A tryptophan on a helix near the target's C-terminus lay at the center of this site, flanked by a short strand and several charged side chains. The target was the 50S ribosomal protein L7ae from Clostridia, and the binder was a nanobody, numbered sequentially along its chain. All structures and outcomes came from computation, not experiment.

Target sequence: MNHNKALNLLGFAQRAGKIISGEACTAFIKQKKVFLIILAQDASDNTKNQIIPLCRQYKIPFLELGSKIDLGISIGKSPRAVIGVLEKNFADAIWKTFY

Starting nanobody: QVQLQESGGGLVAAGGSLRLSCAASGNTDDINLTGWYRQAPGKERELVASILAGGITFYADSVKGRFTISRDNAKNTVYLAMASLKPEDTAVYYCAAILYSTSIGPGNLASQMNYWGQGTQVTVSS

Modelled complex:
Amino acid sequence: MNHNKALNLLGFAQRAGKIISGEACTAFIKQKKVFLIILAQDASDNTKNQIIPLCRQYKIPFLELGSKIDLGISIGKSPRAVIGVLEKNFADAIWKTFY
Amino acid sequence: QVQLQESGGGLVAAGGSLRLSCAASGNTDDINLTGWYRQAPGKERELVASILAGGITFYADSVKGRFTISRDNAKNTVYLAMASLKPEDTAVYYCAAILYSTSIGPGNLASQMNYWGQGTQVTVSS
Repeated sequence: MNHNKALNLLGFAQRAGKIISGEACTAFIKQKKVFLIILAQDASDNTKNQIIPLCRQYKIPFLELGSKIDLGISIGKSPRAVIGVLEKNFADAIWKTFY
Repeated sequence: QVQLQESGGGLVAAGGSLRLSCAASGNTDDINLTGWYRQAPGKERELVASILAGGITFYADSVKGRFTISRDNAKNTVYLAMASLKPEDTAVYYCAAILYSTSIGPGNLASQMNYWGQGTQVTVSS
């Protein structure tokens, strides 16, 4: 597993306009516009308790990766607890980095 | 709360095909990832293929193009279709799962599995 490669892929996806982050992720999960959710490893219990049941309900896979700071830096923003990947090809590529 | 049962193993000639099944029971809506592993005698267990909720798949390089992982949601069953089998594919094949209640993070995927099946033997004769 190379987490730097996964974070770099998030940056590419952001530049392609295929990233949603923060509180807007809940609406996008419910609309099935998200192919993969990334949670920061240091996301609060409140955030995890909000996001994980939605992923289960709408059959959206989720992974933990990096810190809130790492995720923010990867997409050129302030710290983020939750990132949604909006395109299957990016989701596939990110998942492959976990092997 | 989840049980996994493999089936479909057996003896097959090189070049042949088999389809393994991993039937899940219990709280199957809690499954985020299902994976197939294999272990040959004297070797460590290795990931063969996996499928995430939503259908994102992964294949080890050694099986890519020959094996296909798929899911039948109505039957709560994940399949591993194995074609062009080689003697090197001989192993006990295990089904494993990670739940939504447990995160998938960096590191060894096998050590993150919540549940394992009992295994099914696949033997490929030359």

The nanobody's three binding loops, CDR1, CDR2 and CDR3, all reached the target, with Leu33, Leu52, Ile56, Ile104 and Leu109 gathered around the target's Trp95. Each trial mutated the incumbent, the best design so far.

The first trial put threonine in place of Asn32 in CDR1 and glutamine in place of Ala53 in CDR2. The asparagine had hydrogen-bonded to the backbone of the target's Phe62, and the alanine had rested on the neighboring Pro61. With these mutations, the target was predicted to be engaged far worse than by the incumbent. No reliable binding pose emerged, so crowding by the longer glutamine was only one possible cause.

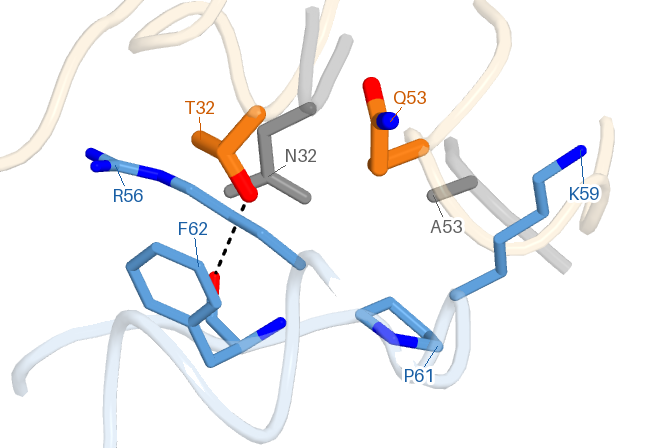
Threonine 32 and glutamine 53 near the target's Pro61 and Phe62, with old side chains gray, new ones orange and target residues blue. Each close-up shows one of several predicted models, with close polar atoms joined by dashes; the discussion ignores those that don't recur across predictions.

Next came arginine in place of Leu52 and aspartate in place of Gly54, both in CDR2. The leucine had packed against the target's Pro61 and Trp95, while the glycine grazed Lys59. The variant was predicted to bind much less tightly. Arg52 formed a salt bridge with the target's Asp92, and Asp54 with its Lys88, but each also sat near the like-charged member of that pair. Repulsion may have offset the attraction, and the binder's Asn32 lost its hydrogen bond.

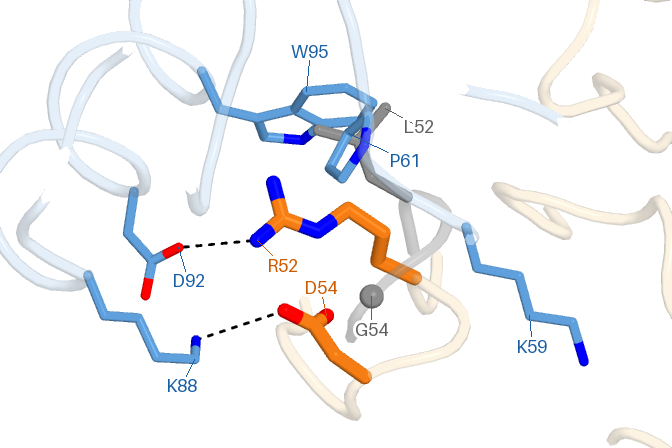
Arginine 52 and aspartate 54 with the target's Pro61, Lys88, Asp92 and Trp95.

In CDR3, methionine in place of Pro106 was paired with aspartate in place of Asn108. The proline had touched the target's Met1 and Gln41, and the asparagine had no stable partner. The computed outcome was a gain in binding, and this became the incumbent. Met106 reached the target's Asn2, His3, Leu65, Thr97 and Phe98, while Asp108 stayed clear. The flexible, nonpolar methionine plausibly filled space that proline could not, though it was not tested alone.

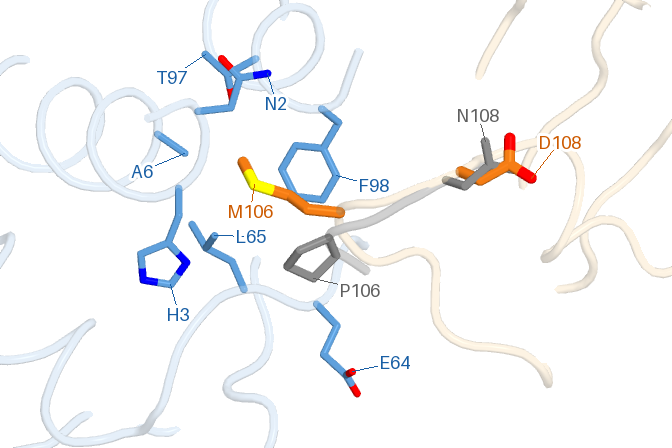
Methionine 106 and aspartate 108 with the target's Asn2, His3, Leu65, Thr97 and Phe98.

Lysine in place of Asn32 came with leucine in place of Ser103 in CDR3. The old residues had hydrogen-bonded to the target's Phe62 backbone and Glu64, respectively. With the binder carrying both mutations, its predicted affinity fell. Lys32 kept the backbone bond, but Leu103 could only pack against the target's Lys48, Phe62 and Glu64, and the binder's Tyr100 lost hold of the target's Ile60. Giving up those polar contacts may have outweighed the added packing.

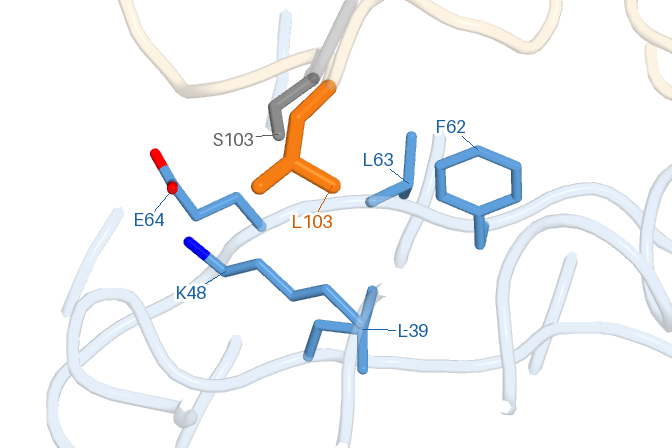
Leucine 103 beside the target's Lys48, Phe62 and Glu64.

The following trial put leucine in place of Ser50 and aspartate in place of Leu52. In CDR2, the serine had hydrogen-bonded to the target's Tyr99, and the leucine had covered Pro61 and Trp95. In terms of modelled binding, this was a long step backward. The variant found no convincing pose. Removing a hydroxyl and pressing a charge against nonpolar rings could each have been costly.

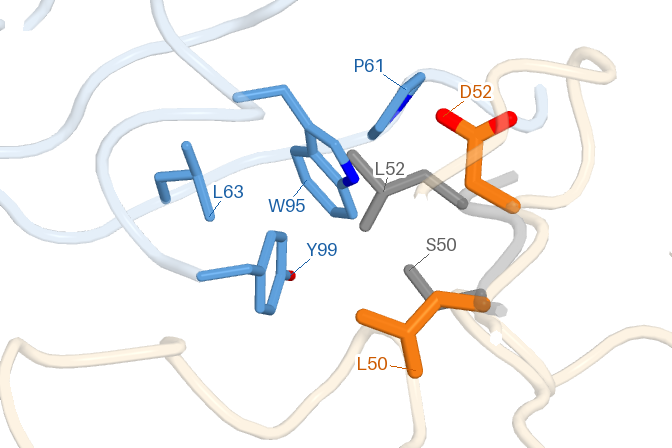
Leucine 50 and aspartate 52 near the target's Pro61, Trp95 and Tyr99.

Serine in place of Ala53, which sat on the target's Pro61, was combined with tryptophan in place of Ile104. That CDR3 isoleucine had packed against the target's Leu63 and Trp95 and shared a backbone hydrogen bond with Glu64. With this pair, predicted engagement was far poorer than the incumbent's. The complex could not be modelled with confidence; perhaps the large indole ring did not fit the isoleucine's space.

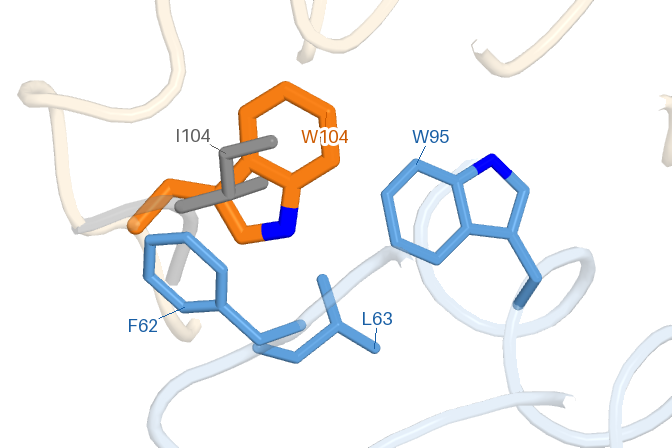
Tryptophan 104 with the target's Phe62, Leu63 and Trp95.

Then came methionine in place of Leu52 and serine in place of Met106. The leucine had lain on the target's Pro61 and Trp95, and the methionine had extended to Leu65, Phe98 and their neighbors. This variant was expected to bind far more weakly. Met52 retained the leucine's partners and added the target's Leu63, whereas Ser106 only brushed its Met1 and Gln41. The vacated space at 106 seemed the likelier cause.

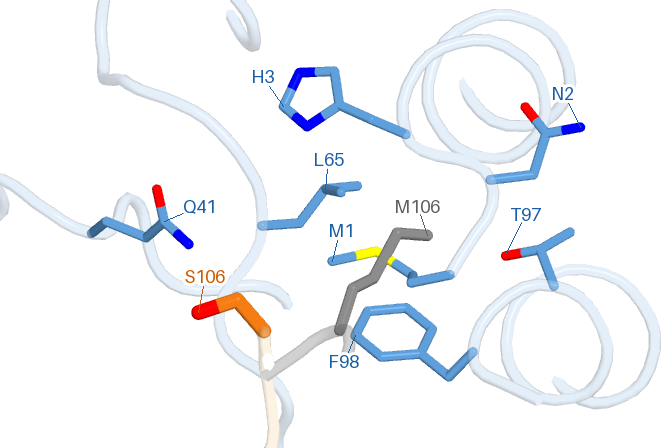
Serine 106 with the target's Met1, Gln41, Leu65 and Phe98.

Asparagine in place of Ser50, the partner of the target's Tyr99, accompanied tyrosine in place of Ile104, which touched its Leu63, Glu64 and Trp95. The predicted result was a large loss of binding. No dependable pose was obtained. As with tryptophan, an aromatic ring at 104 may have been too bulky, though the mutation at 50 could also have been responsible.

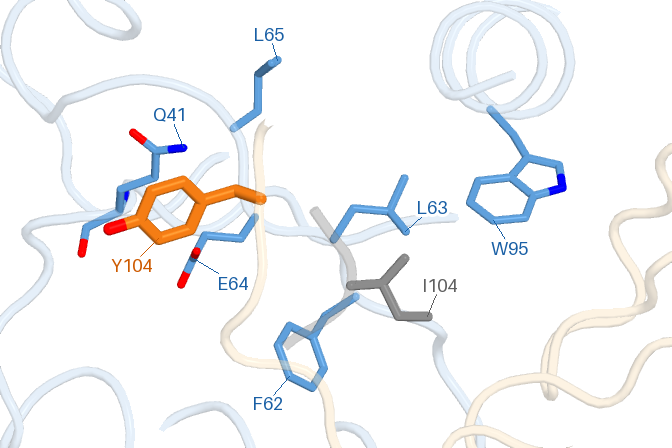
Tyrosine 104, laid onto the earlier design's pose, with the target's Leu63, Glu64 and Trp95.

Another trial put leucine in place of Phe58 in CDR2 and glutamate in place of Tyr100 in CDR3. The phenylalanine had packed on the target's Lys96 and Tyr99. The tyrosine had lain against its Cys55, Arg56, Ile60 and Phe62, hydrogen-bonding to the backbone there. Once the binder carried both, its computed affinity dropped steeply. The pose was left uncertain, but glutamate was probably a poor substitute for a ring that supplied both broad packing and a hydrogen-bond donor.

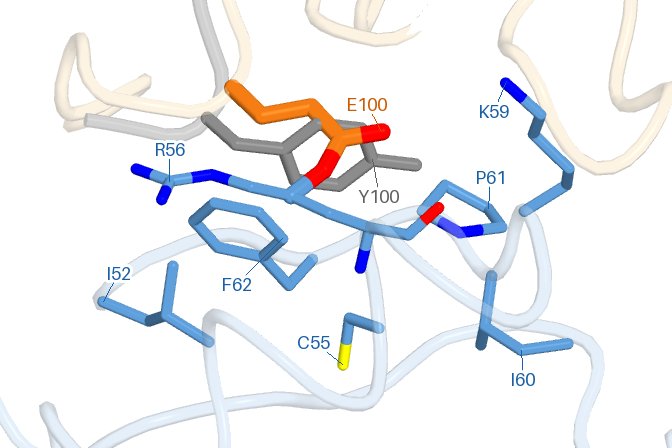
Glutamate 100 among the target's Cys55, Arg56, Ile60 and Phe62.

Aspartate was then tried in place of both Asn32 and Ser103, the hydrogen-bond partners of the target's Phe62 backbone and Glu64. For predicted binding, this was a major setback. No credible pose resulted. A carboxylate cannot normally donate a hydrogen bond, and one at 103 would probably have repelled the target's Glu64.

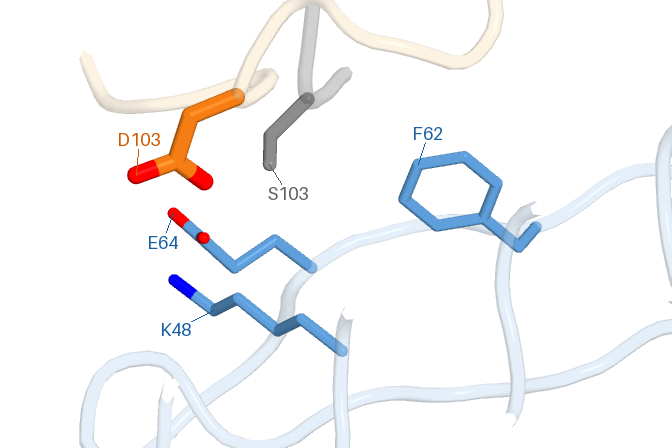
Aspartate 103, laid onto the earlier design's pose, with the target's Lys48, Phe62 and Glu64.

Alanine in place of Ser50 was tested with tryptophan in place of Gly54. The serine had bonded to the target's Tyr99, and the glycine had just reached Lys59 and Pro61. With these in place, the target was predicted to be held much less well. The model settled on no trustworthy pose. Either the missing hydroxyl or the loss of glycine's small size and backbone freedom might have been to blame.

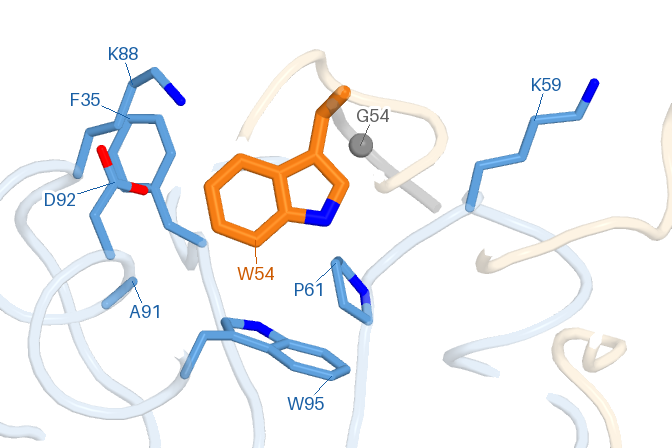
Tryptophan 54 near the target's Lys59, Pro61, Lys88 and Trp95.

Tyrosine in place of Asp30 in CDR1 came with tryptophan in place of Phe58. The aspartate had formed a salt bridge with the target's Arg56, and the phenylalanine had met Lys96 and Tyr99. The variant was predicted to bind about as tightly as the incumbent, which stayed. Tyr30 packed against the same arginine, and Trp58 kept the phenylalanine's partners, suggesting an even exchange.

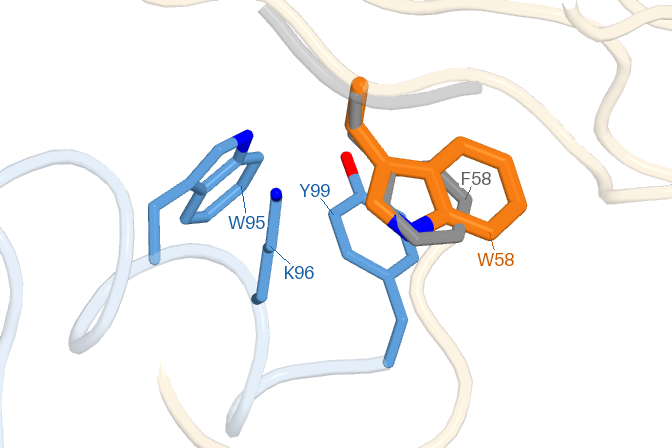
Tryptophan 58 beside the target's Trp95, Lys96 and Tyr99.

Next were methionine in place of Asn32, which bonded to the target's Phe62 backbone, and phenylalanine in place of Ile56 in CDR2, which touched its Ala91, Asp92 and Trp95. The computed outcome was no real change in binding, and the incumbent remained. Met32 packed on the target's Pro61 and Phe62, while Phe56 left Ala91 and reached Lys96 and Tyr99. New packing apparently balanced the lost contacts.

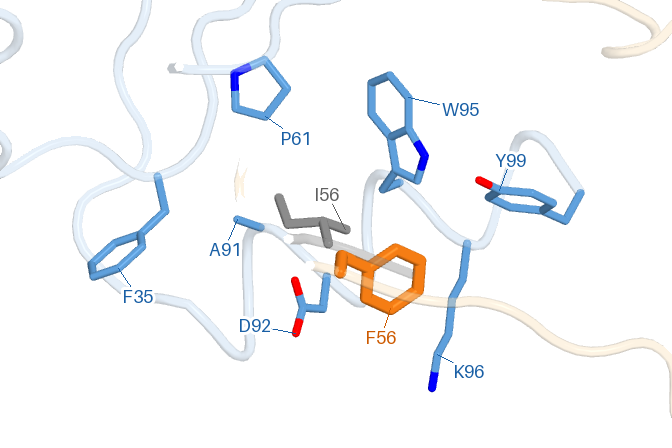
Phenylalanine 56 with the target's Ala91, Asp92, Trp95, Lys96 and Tyr99.

In CDR3, threonine in place of Gly105 was paired with alanine in place of Ser111. The glycine had skimmed the target's Glu64 and Phe98, and the serine had made no lasting contact. With the binder carrying both, its predicted affinity rose, making this the new incumbent. Thr105 added only a light touch on the target's Gln41, and Ala111 stayed away. The contacts did not explain the gain, though a steadier loop was one possibility.

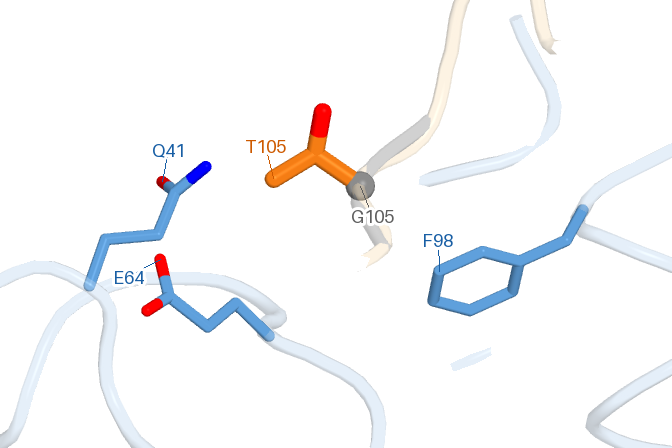
Threonine 105 near the target's Gln41, Glu64 and Phe98.

The same loop then received proline in place of Gly107, which had grazed the target's Phe98, and asparagine in place of Asp108, which had no steady partner. In modelled binding, this fell well behind the incumbent. Neither new residue held onto the target, and the binder's Met106 slipped off the target's Leu65. Proline's rigid backbone may have distorted the loop, although the aspartate's removal could also have mattered.

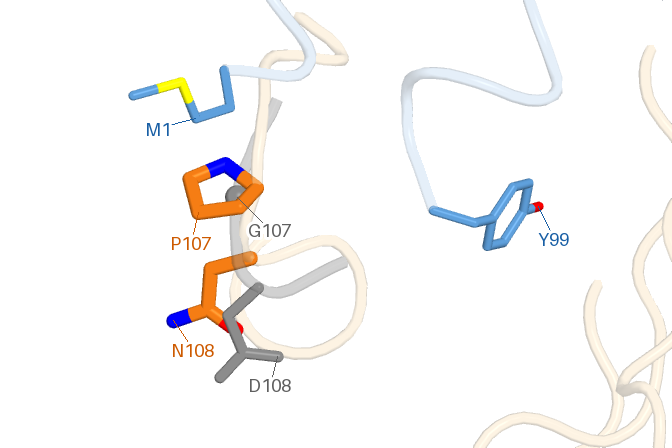
Proline 107 and asparagine 108 with the target's Met1 and Tyr99.

Serine in place of Gly54 came with methionine in place of Ile56. The glycine had lightly touched the target's Lys59, and the isoleucine had packed on Ala91 and Trp95. With these mutations, computed engagement was far worse. Ser54 met the target's Pro61 and Met56 added its Asp92, but the binder's Ala53 left Pro61, and Asn32 and Tyr100 each lost a hydrogen bond. A side chain at 54 may have displaced its neighbors.

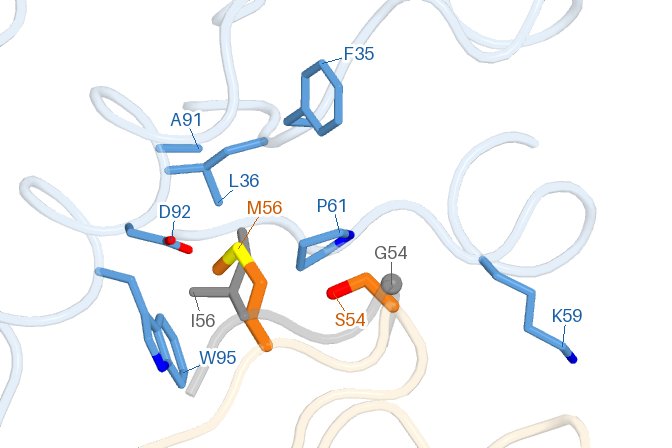
Serine 54 and methionine 56 with the target's Pro61, Ala91, Asp92 and Trp95.

Glutamine in place of Asn32 was combined with alanine in place of Phe58. The asparagine had bonded to the target's Phe62 backbone, and the phenylalanine had leaned on Lys96 and Tyr99. The variant was predicted to bind more tightly and became the incumbent. Gln32 kept the bond and also packed on the target's Phe62. Ala58 retained the old partners, added the target's Trp95 and made a backbone hydrogen bond to Tyr99. Removing the ring may have let CDR2 settle closer, but the two mutations shared the credit.

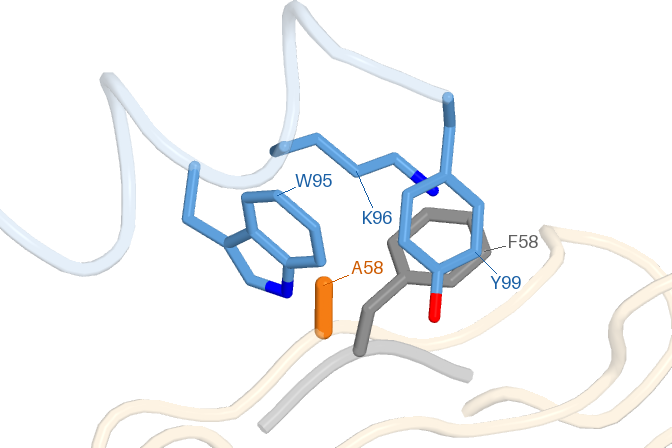
Alanine 58 beside the target's Trp95, Lys96 and Tyr99.

That design was the best overall, predicted to bind far better than the start, with a confidently modelled interface. It carried Gln32, Ala58, Thr105, Met106, Asp108 and Ala111.

Final nanobody: QVQLQESGGGLVAAGGSLRLSCAASGNTDDIQLTGWYRQAPGKERELVASILAGGITAYADSVKGRFTISRDNAKNTVYLAMASLKPEDTAVYYCAAILYSTSITMGDLAAQMNYWGQGTQVTVSS

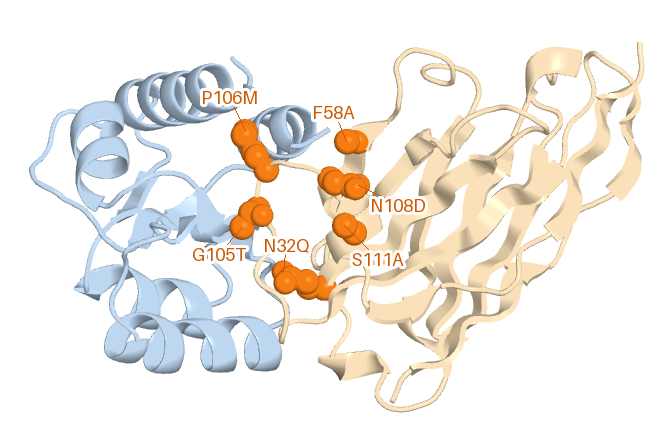
The final complex, with the target pale blue, the binder pale orange and side chains that differ from the start as orange spheres.

The predictions favored a binder that surrounded the target's Trp95 with aliphatic side chains, including Leu52 and Ile104, and extended a long nonpolar residue from 106 toward the target's Leu65 and Phe98. Along the target's strand and adjoining loop, they favored packing combined with hydrogen bonds: glutamine at 32 for Phe62, tyrosine at 100 for Ile60 and serine at 103 for Glu64. In CDR2 they favored small residues, namely Ser50, Ala53, Gly54 and Ala58, with the nearby backbone bonding to the target's Lys88, Asp92, Lys96 and Tyr99. The binder's Asp29 and Asp61 supplied salt bridges to the target's Lys59 and Lys96.

Because mutations came in pairs, the warnings remained inferences. The predictions disfavored charge at 52, aromatic bulk at 104, acids at 100 or 103, a short side chain at 106 and the replacement of Ser50, Gly54 or Gly107.